Biochemist: The target is a bacterial cyclophilin-like domain-containing protein, possibly just one domain of it: MKLKITIEGNTATAILYNTPTSRDFVTMLPLTVEMDDYANTEKIFYPSRKLSVQDAPKGFNPSVGDITLYAPWGNIALFYKDFGYSNGLISLGKITSGIEYFKVKGKIAVTFELEQ

The starting design is a 63-residue minibinder: MTEEERELAAQVSEYLGEYLQEELEAATDPAEIEQLEAMLAAHAEMPGASVPEIDARFRPYFQ

Modelled complex:
Amino acid sequence: MKLKITIEGNTATAILYNTPTSRDFVTMLPLTVEMDDYANTEKIFYPSRKLSVQDAPKGFNPSVGDITLYAPWGNIALFYKDFGYSNGLISLGKITSGIEYFKVKGKIAVTFELEQ
Amino acid sequence: MTEEERELAAQVSEYLGEYLQEELEAATDPAEIEQLEAMLAAHAEMPGASVPEIDARFRPYFQ
Repeated sequence: MKLKITIEGNTATAILYNTPTSRDFVTMLPLTVEMDDYANTEKIFYPSRKLSVQDAPKGFNPSVGDITLYAPWGNIALFYKDFGYSNGLISLGKITSGIEYFKVKGKIAVTFELEQ
Repeated sequence: MTEEERELAAQVSEYLGEYLQEELEAATDPAEIEQLEAMLAAHAEMPGASVPEIDARFRPYFQ
């Protein structure tokens, strides 16, 4: 599944894996949200509903470009730096171009759209 | 503080409680079970906690 992501008028692209969590996220699209920095490693926002965690592994180590769900709090986290192992972190997909647009300090307006 | 902040905190608190309960139900290691039970007890003592308060109390467990 391919995403088009618009950040403050710029375009990034991503792929989403074919997993229960990613398919659930897709049902919310198109989605416009404000994302903010967490720990200077990721941009986050909180979906308005709980996403499926069916068949999700226990956790993983995120890398630059990873699009994830942090199940304990239910937020989406998009990493622009590598981070250590986190229990409850679920990979949804990965940025394929335009990661630099997420490295702007502070709150950003982001639109996620499914690309056919 | 704001209504939006309070609503988000309630949502995060609810999801955390569900996550911990599901982890406890799946756990088989006695040490992990004891830790999860302690975390559920701590979570029950924090009604109305803000997102930063939840983060500070529980984030270290997951890392």

Where do they meet?

Structural biologist: Mostly on the target's loops, around Tyr46, Lys50, Pro72, Trp73 and Asn87, and on its strand residues Tyr38 and Tyr70. The binder's first and third helices supply most of the contacts. All the structures and outcomes here come from computation, not experiment.

Biochemist: Should the first trial, Y15F/E22D, go into affinity maturation?

Structural biologist: Yes, it is predicted to boost binding, and it becomes the current lead. In the binder's first helix, Tyr15 lies against the target's Lys50, Trp73 and Gly74 and hydrogen-bonds to the Lys50 backbone. Phe15 gives up that bond, keeps the packing and adds the target's Arg49. Binder residue 22 only grazes the target as either Glu or Asp. The ring may matter more than its hydroxyl, but neither change can take the credit alone.

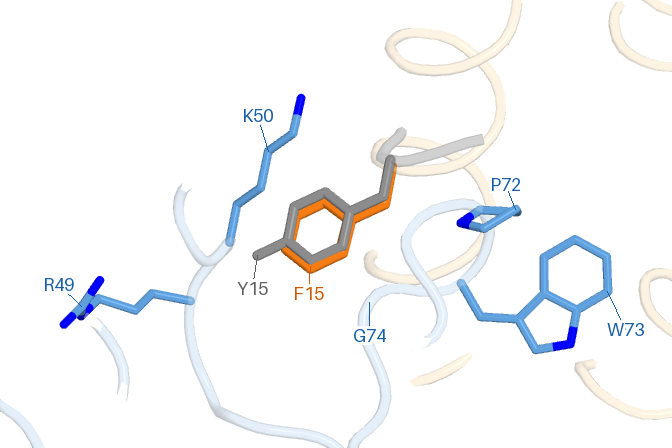
Y15F beside the target's Arg49, Lys50 and Trp73, with the old side chain gray, the new one orange and target residues blue. Here and below, any dashes link polar atoms that lie close in one sampled model; the text follows the consensus of the predictions, so the two can differ.

Biochemist: Would you expect L8F/V12A/E32D to loosen the current lead's hold?

Structural biologist: Yes, I'd expect it to loosen greatly. The binder's Leu8 and Val12 rest on the target's Tyr46, with Val12 also reaching Trp73, while Glu32 in the second helix forms a salt bridge with the target's Lys58. The variant can't be placed reliably, so I can only infer that Phe crowds the patch, Ala underfills it or Asp falls short.

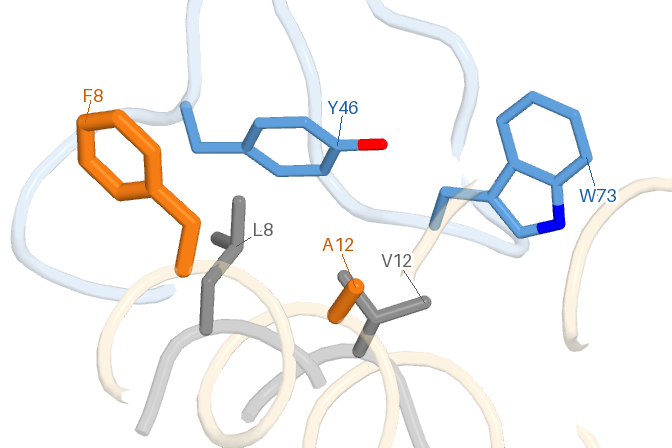
L8F and V12A with the target's Tyr46 and Trp73.

Biochemist: Is L8A/D55Y likely to hurt the interaction?

Structural biologist: Yes, it likely hurts badly, and no dependable complex emerges. Ala8 would offer the target's Tyr46 much less surface than Leu does. In the binder's third helix, Asp55 hydrogen-bonds to the target's Tyr38 and Trp73, and a bulky Tyr probably can't reproduce that compact polar fit.

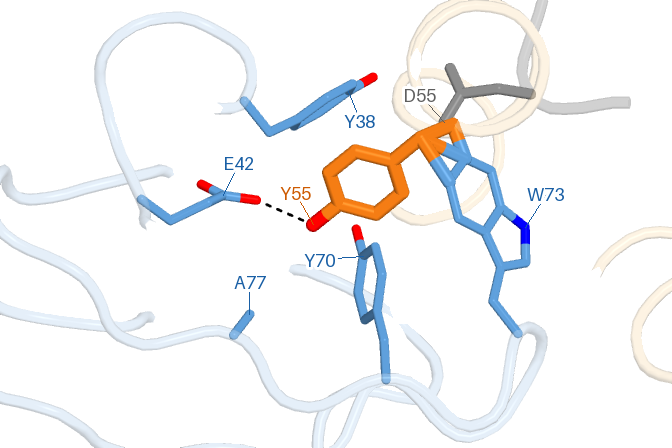
D55Y near the target's Tyr38, Tyr70 and Trp73.

Biochemist: Does F15R/H43L/Y61L belong in the next round?

Structural biologist: No, it is predicted to undermine binding. The binder's Arg15 hydrogen-bonds to the backbone of the target's Pro47 and Gly74 and still lies on Trp73, but loses the Phe ring's packing on Arg49, Lys50 and Gly74. The binder's Leu16 gains contact with the target's Pro72, while binder positions 43 and 61 have no lasting contact before or after. A positive charge may sit poorly beside this basic loop.

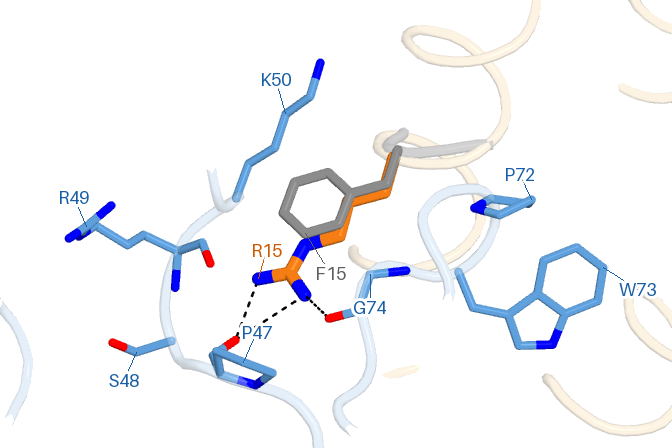
F15R among the target's Pro47, Arg49, Lys50, Trp73 and Gly74.

Biochemist: Would F15Y/E18V loosen the hold?

Structural biologist: Yes, the modelled hold is weaker. The binder's Tyr15 regains its hydrogen bond to the target's Lys50 backbone and drops the Arg49 contact. One turn along the helix, Glu18 has a salt bridge to that same lysine, which the short, uncharged Val18 hardly reaches. Losing the charge pair is a plausible cause.

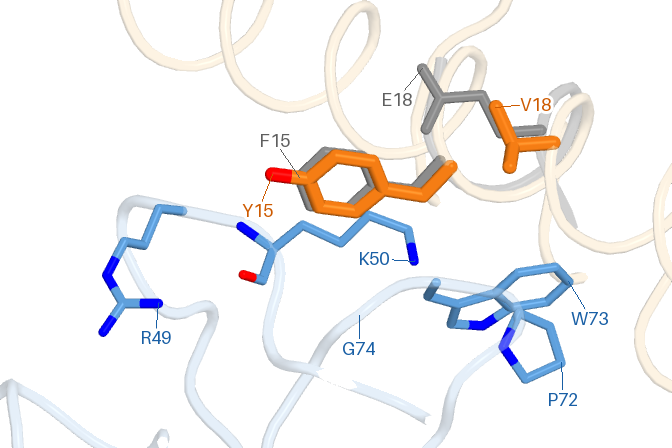
F15Y and E18V near the target's Lys50 and Trp73.

Biochemist: Could E18D/Y19I harm the interaction?

Structural biologist: Yes, the predicted harm is large, with no trustworthy binding arrangement. The binder's Asp18 keeps the charge but has less reach toward the target's Lys50. Its neighbor Tyr19 lays a flat ring on the target's Ala71 and Pro72, which branched Ile may cover poorly. Either could be responsible.

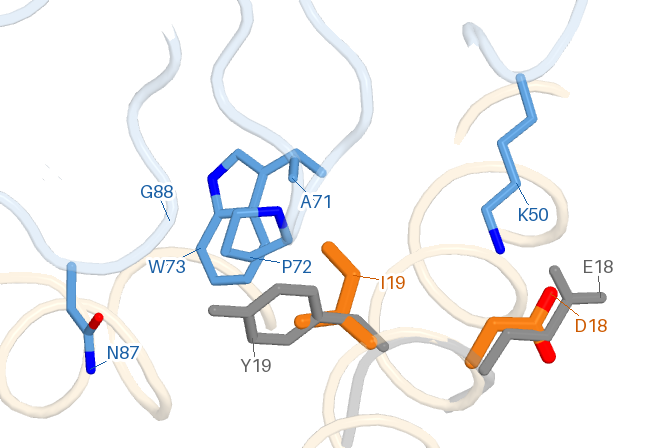
E18D and Y19I, laid onto the earlier design's pose, with the target's Lys50, Ala71 and Pro72.

Biochemist: Should E7R/F15Y go forward?

Structural biologist: It's optional; predicted binding is about the same, so the current lead stays. Binder position 7 makes no regular contact as Glu or Arg, and Tyr15 again trades the target's Arg49 for the Lys50 backbone bond. Either ring seems acceptable, which points toward E18V as the trouble in the earlier pair and cautions against crediting Y15F for the first gain.

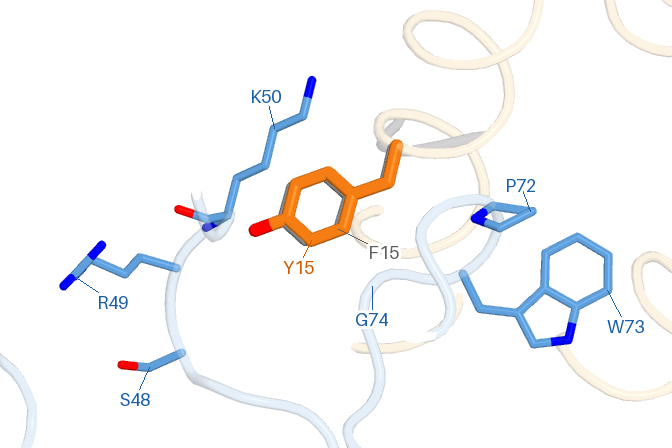
F15Y alongside the target's Arg49, Lys50, Trp73 and Gly74.

Biochemist: Do you expect R59M/F62V to weaken the grip?

Structural biologist: Yes, sharply; the prediction no longer settles on a complex. In the binder's third helix, Arg59 hydrogen-bonds to the target's Tyr38 and lies along Tyr38, Tyr70 and Trp73. The binder's Phe62 nestles among the target's Tyr70, Pro72, Trp73 and Asn87, with a backbone hydrogen bond to Asn87. Met lacks Arg's hydrogen-bond donors, and Val would fill much less space than Phe.

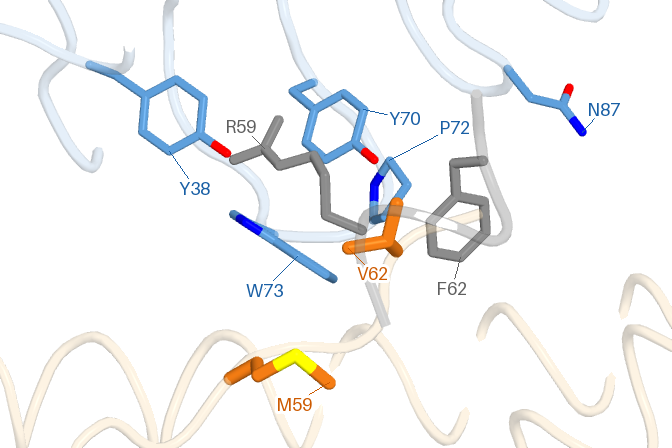
R59M and F62V, laid onto the earlier design's pose, with the target's Tyr38, Tyr70, Pro72, Trp73 and Asn87.

Biochemist: Is E32V/F58N likely to damage the interaction?

Structural biologist: Yes, it likely does severe damage, and the binder's position becomes uncertain. Val32 can't replace the binder's salt bridge to the target's Lys58. The binder's Phe58 leans on the target's Trp73, and a small, polar Asn would presumably make a poor partner for that broad ring.

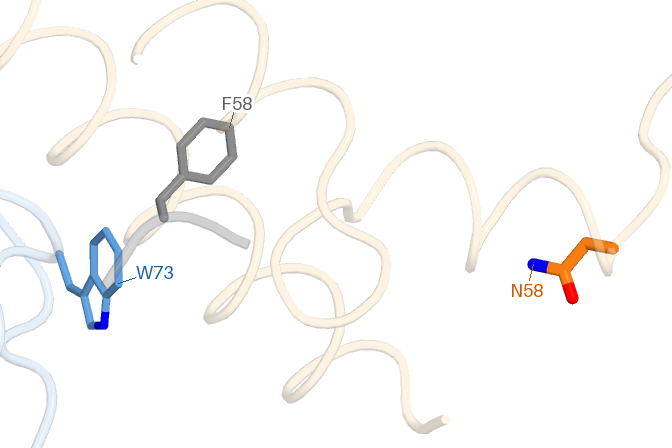
F58N, laid onto the earlier design's pose, beside the target's Trp73.

Biochemist: Is L8N/E32L one for affinity maturation?

Structural biologist: No, computed binding falls a long way. The binder's Asn8 still touches the target's Tyr46, but puts a polar amide where Leu offers hydrocarbon, and Leu32 loses the salt bridge to the target's Lys58. Elsewhere, the binder's Asp55 loses its hydrogen bond to the target's Trp73, and its Phe62 stops packing on Asn87. The binder's Glu4 also comes near the target's like-charged Glu34, so the disturbance appears to spread across the interface.

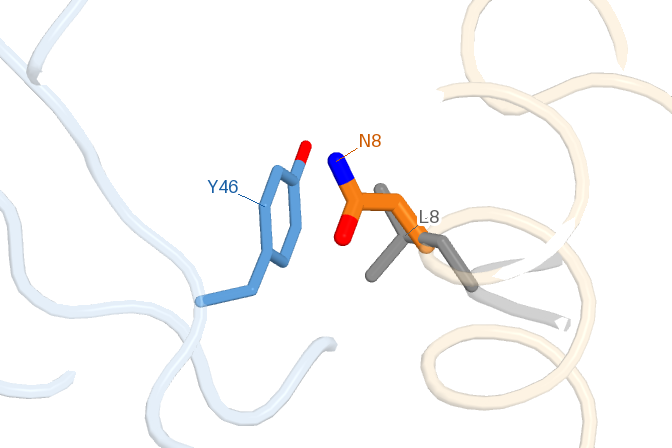
L8N next to the target's Tyr46.

Biochemist: Would L8G/F58E loosen the hold?

Structural biologist: Yes, I'd expect a far looser hold, and there is no credible docked structure. Gly8 leaves the binder no side chain for the target's Tyr46 and may destabilize the first helix. Glu58 puts a charge where the binder's Phe meets the target's Trp73. Both remove hydrophobic surface, and I can't separate their effects.

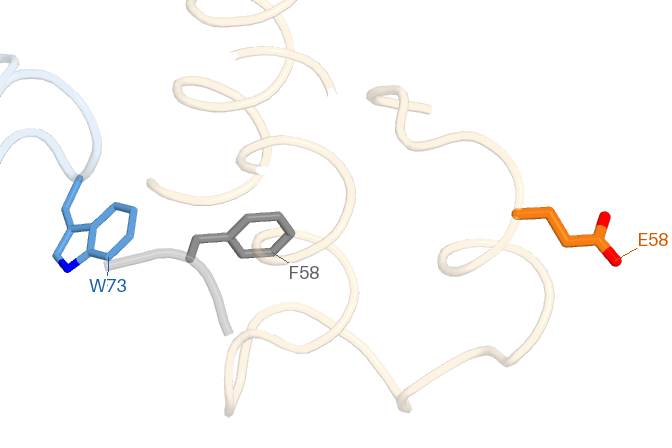
F58E, laid onto the earlier design's pose, with the target's Trp73.

Biochemist: Is T2S/R57Y/Y61F likely to hurt?

Structural biologist: No, it is predicted to help, and all three changes join the current lead. Binder position 2 is in the opening loop, and 57 and 61 are in the third helix. None makes a persistent target contact before or after, so the contacts don't explain the gain. An effect on the binder's own fold is only a guess.

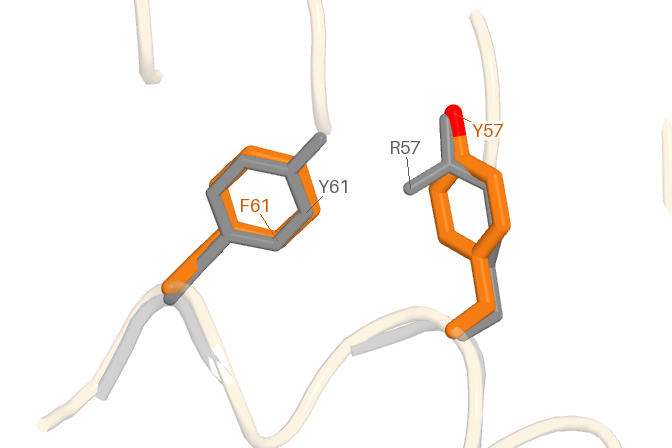
R57Y and Y61F, with no target residue close enough to be drawn.

Biochemist: Should L8P/F62L be carried into the next round?

Structural biologist: No, it is predicted to undermine binding severely, leaving no clear placement. Pro8 would remove the binder's Leu from the target's Tyr46 and probably distort the first helix. Leu62 stays hydrophobic but lacks the flat face that the binder's Phe presents to the target's Pro72, Trp73 and Asn87. With proline alongside it, I can't judge Leu62 by itself.

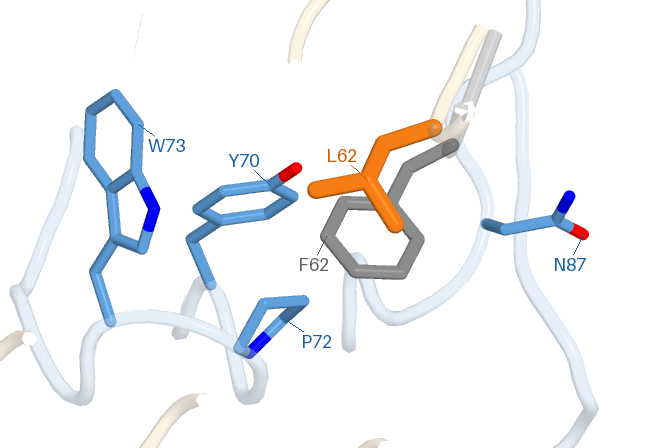
F62L among the target's Tyr70, Pro72, Trp73 and Asn87.

Biochemist: Would you expect F15R/E37L to slacken the grip?

Structural biologist: Yes, it slackens in the model. The binder's Arg15 keeps only the target's Trp73, giving up Arg49, Lys50 and Gly74, and this time forms no backbone bonds. Binder position 37, in the second helix, stays out of steady contact. Arg15 now fares worse with different companion changes, which supports a preference for an aromatic ring there.

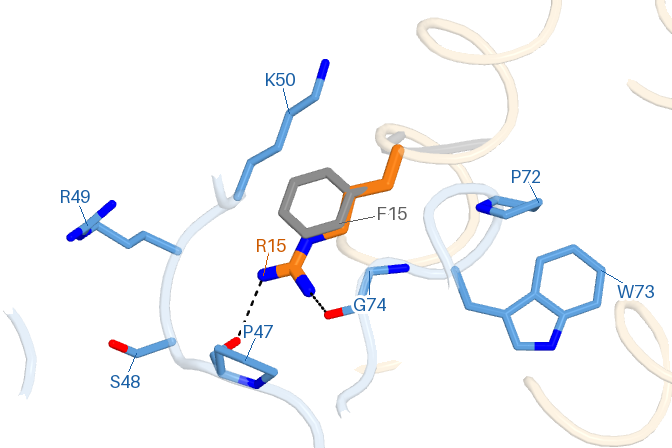
F15R near the target's Arg49, Lys50, Trp73 and Gly74.

Biochemist: Might Q11E/Y19F/E23Q hurt the interaction?

Structural biologist: Yes, it likely hurts a great deal; the modelled arrangement is too uncertain to read. In the binder's first helix, Gln11 hydrogen-bonds to the target's Pro47 backbone, and Glu can't ordinarily donate that bond. Gln23 removes the charge that pairs with the target's Lys58. Phe19 keeps the ring that meets the target's Ala71, Pro72 and Gly88, but loses its hydroxyl. These look conservative, yet each alters the polar chemistry.

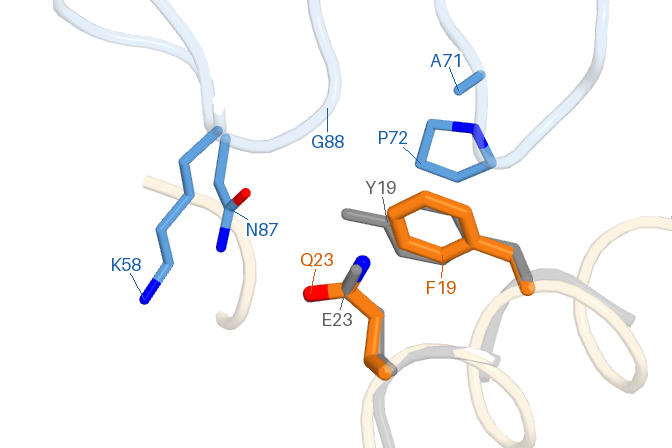
Y19F and E23Q with the target's Lys58, Ala71, Pro72 and Gly88.

Biochemist: Does E14R/L16F merit a place in the next round?

Structural biologist: Yes, predicted binding improves, and this becomes the current lead. The binder's Leu16 touches the target's Trp73 and makes a backbone hydrogen bond with Pro72. Phe16 no longer shows that bond but packs against both residues, as suits a larger ring. Some packing disappears elsewhere: binder Phe15 on target Gly74, binder Tyr19 on target Gly88, and binder Asp55 on target Trp73. Binder position 14 has no consistent contact as Glu or Arg, so Phe16 is the likelier contributor, though it isn't tested alone.

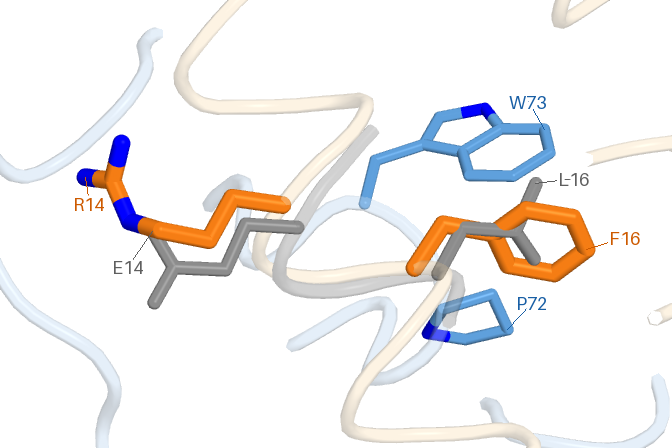
L16F and E14R with the target's Pro72 and Trp73.

Biochemist: Would D55N/R59M loosen the hold?

Structural biologist: Yes, I'd expect a much weaker hold, with no convincing bound structure. The binder's Asp55 hydrogen-bonds to the target's Tyr38 and Trp73, and its Arg59 bonds to Tyr38 while lying against Tyr38 and Tyr70. Asn and Met roughly preserve the shapes but remove both charges, so shape alone seems insufficient here.

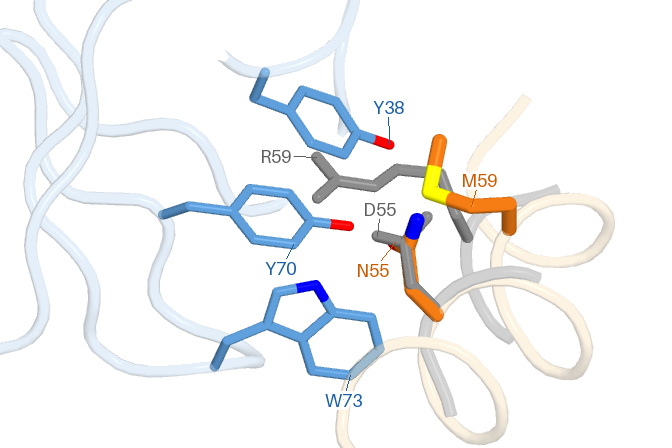
D55N and R59M, laid onto the earlier design's pose, with the target's Tyr38, Tyr70 and Trp73.

Biochemist: Which design comes out best overall?

Structural biologist: The one carrying T2S/E14R/Y15F/L16F/E22D/R57Y/Y61F. It is predicted to bind far better than the start, and its interface is modelled with confidence: MSEEERELAAQVSRFFGEYLQDELEAATDPAEIEQLEAMLAAHAEMPGASVPEIDAYFRPFFQ

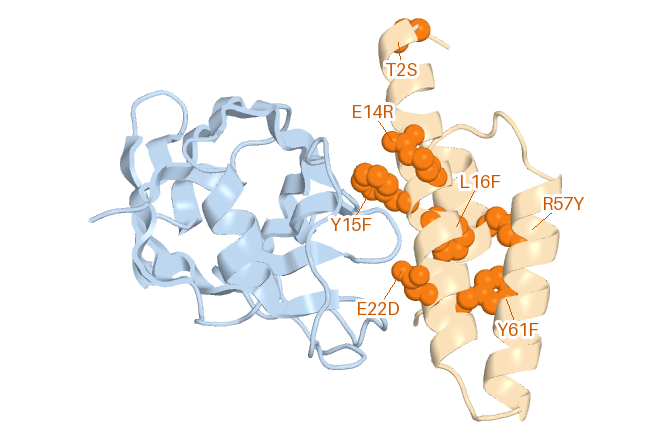
The whole final complex, with the target pale blue, the binder pale orange and side chains that differ from the start as orange spheres.

Biochemist: So what does this target want from a binder?

Structural biologist: The predictions favor hydrophobic cover for the target's Pro72 and Trp73, supplied by the binder's Val12, Phe16, Tyr19, Ile54, Phe58 and Phe62, with Phe or Tyr at binder position 15. They also favor the binder's Leu8 and Val12 against the target's Tyr46.

Around that patch, they favor specific polar partners: binder Gln11 for the target's Pro47 backbone, binder Glu18 and Glu32 for the target's Lys50 and Lys58, and binder Asp55 and Arg59 for the target's Tyr38.

They disfavor Arg at binder position 15, shrinking the hydrophobic side chains or making them polar, and shortening or neutralizing the charged partners. Every variant that replaces the binder's Leu8 is predicted to bind far worse. Since changes always come in groups, the evidence for these patches is firmer than for any single residue.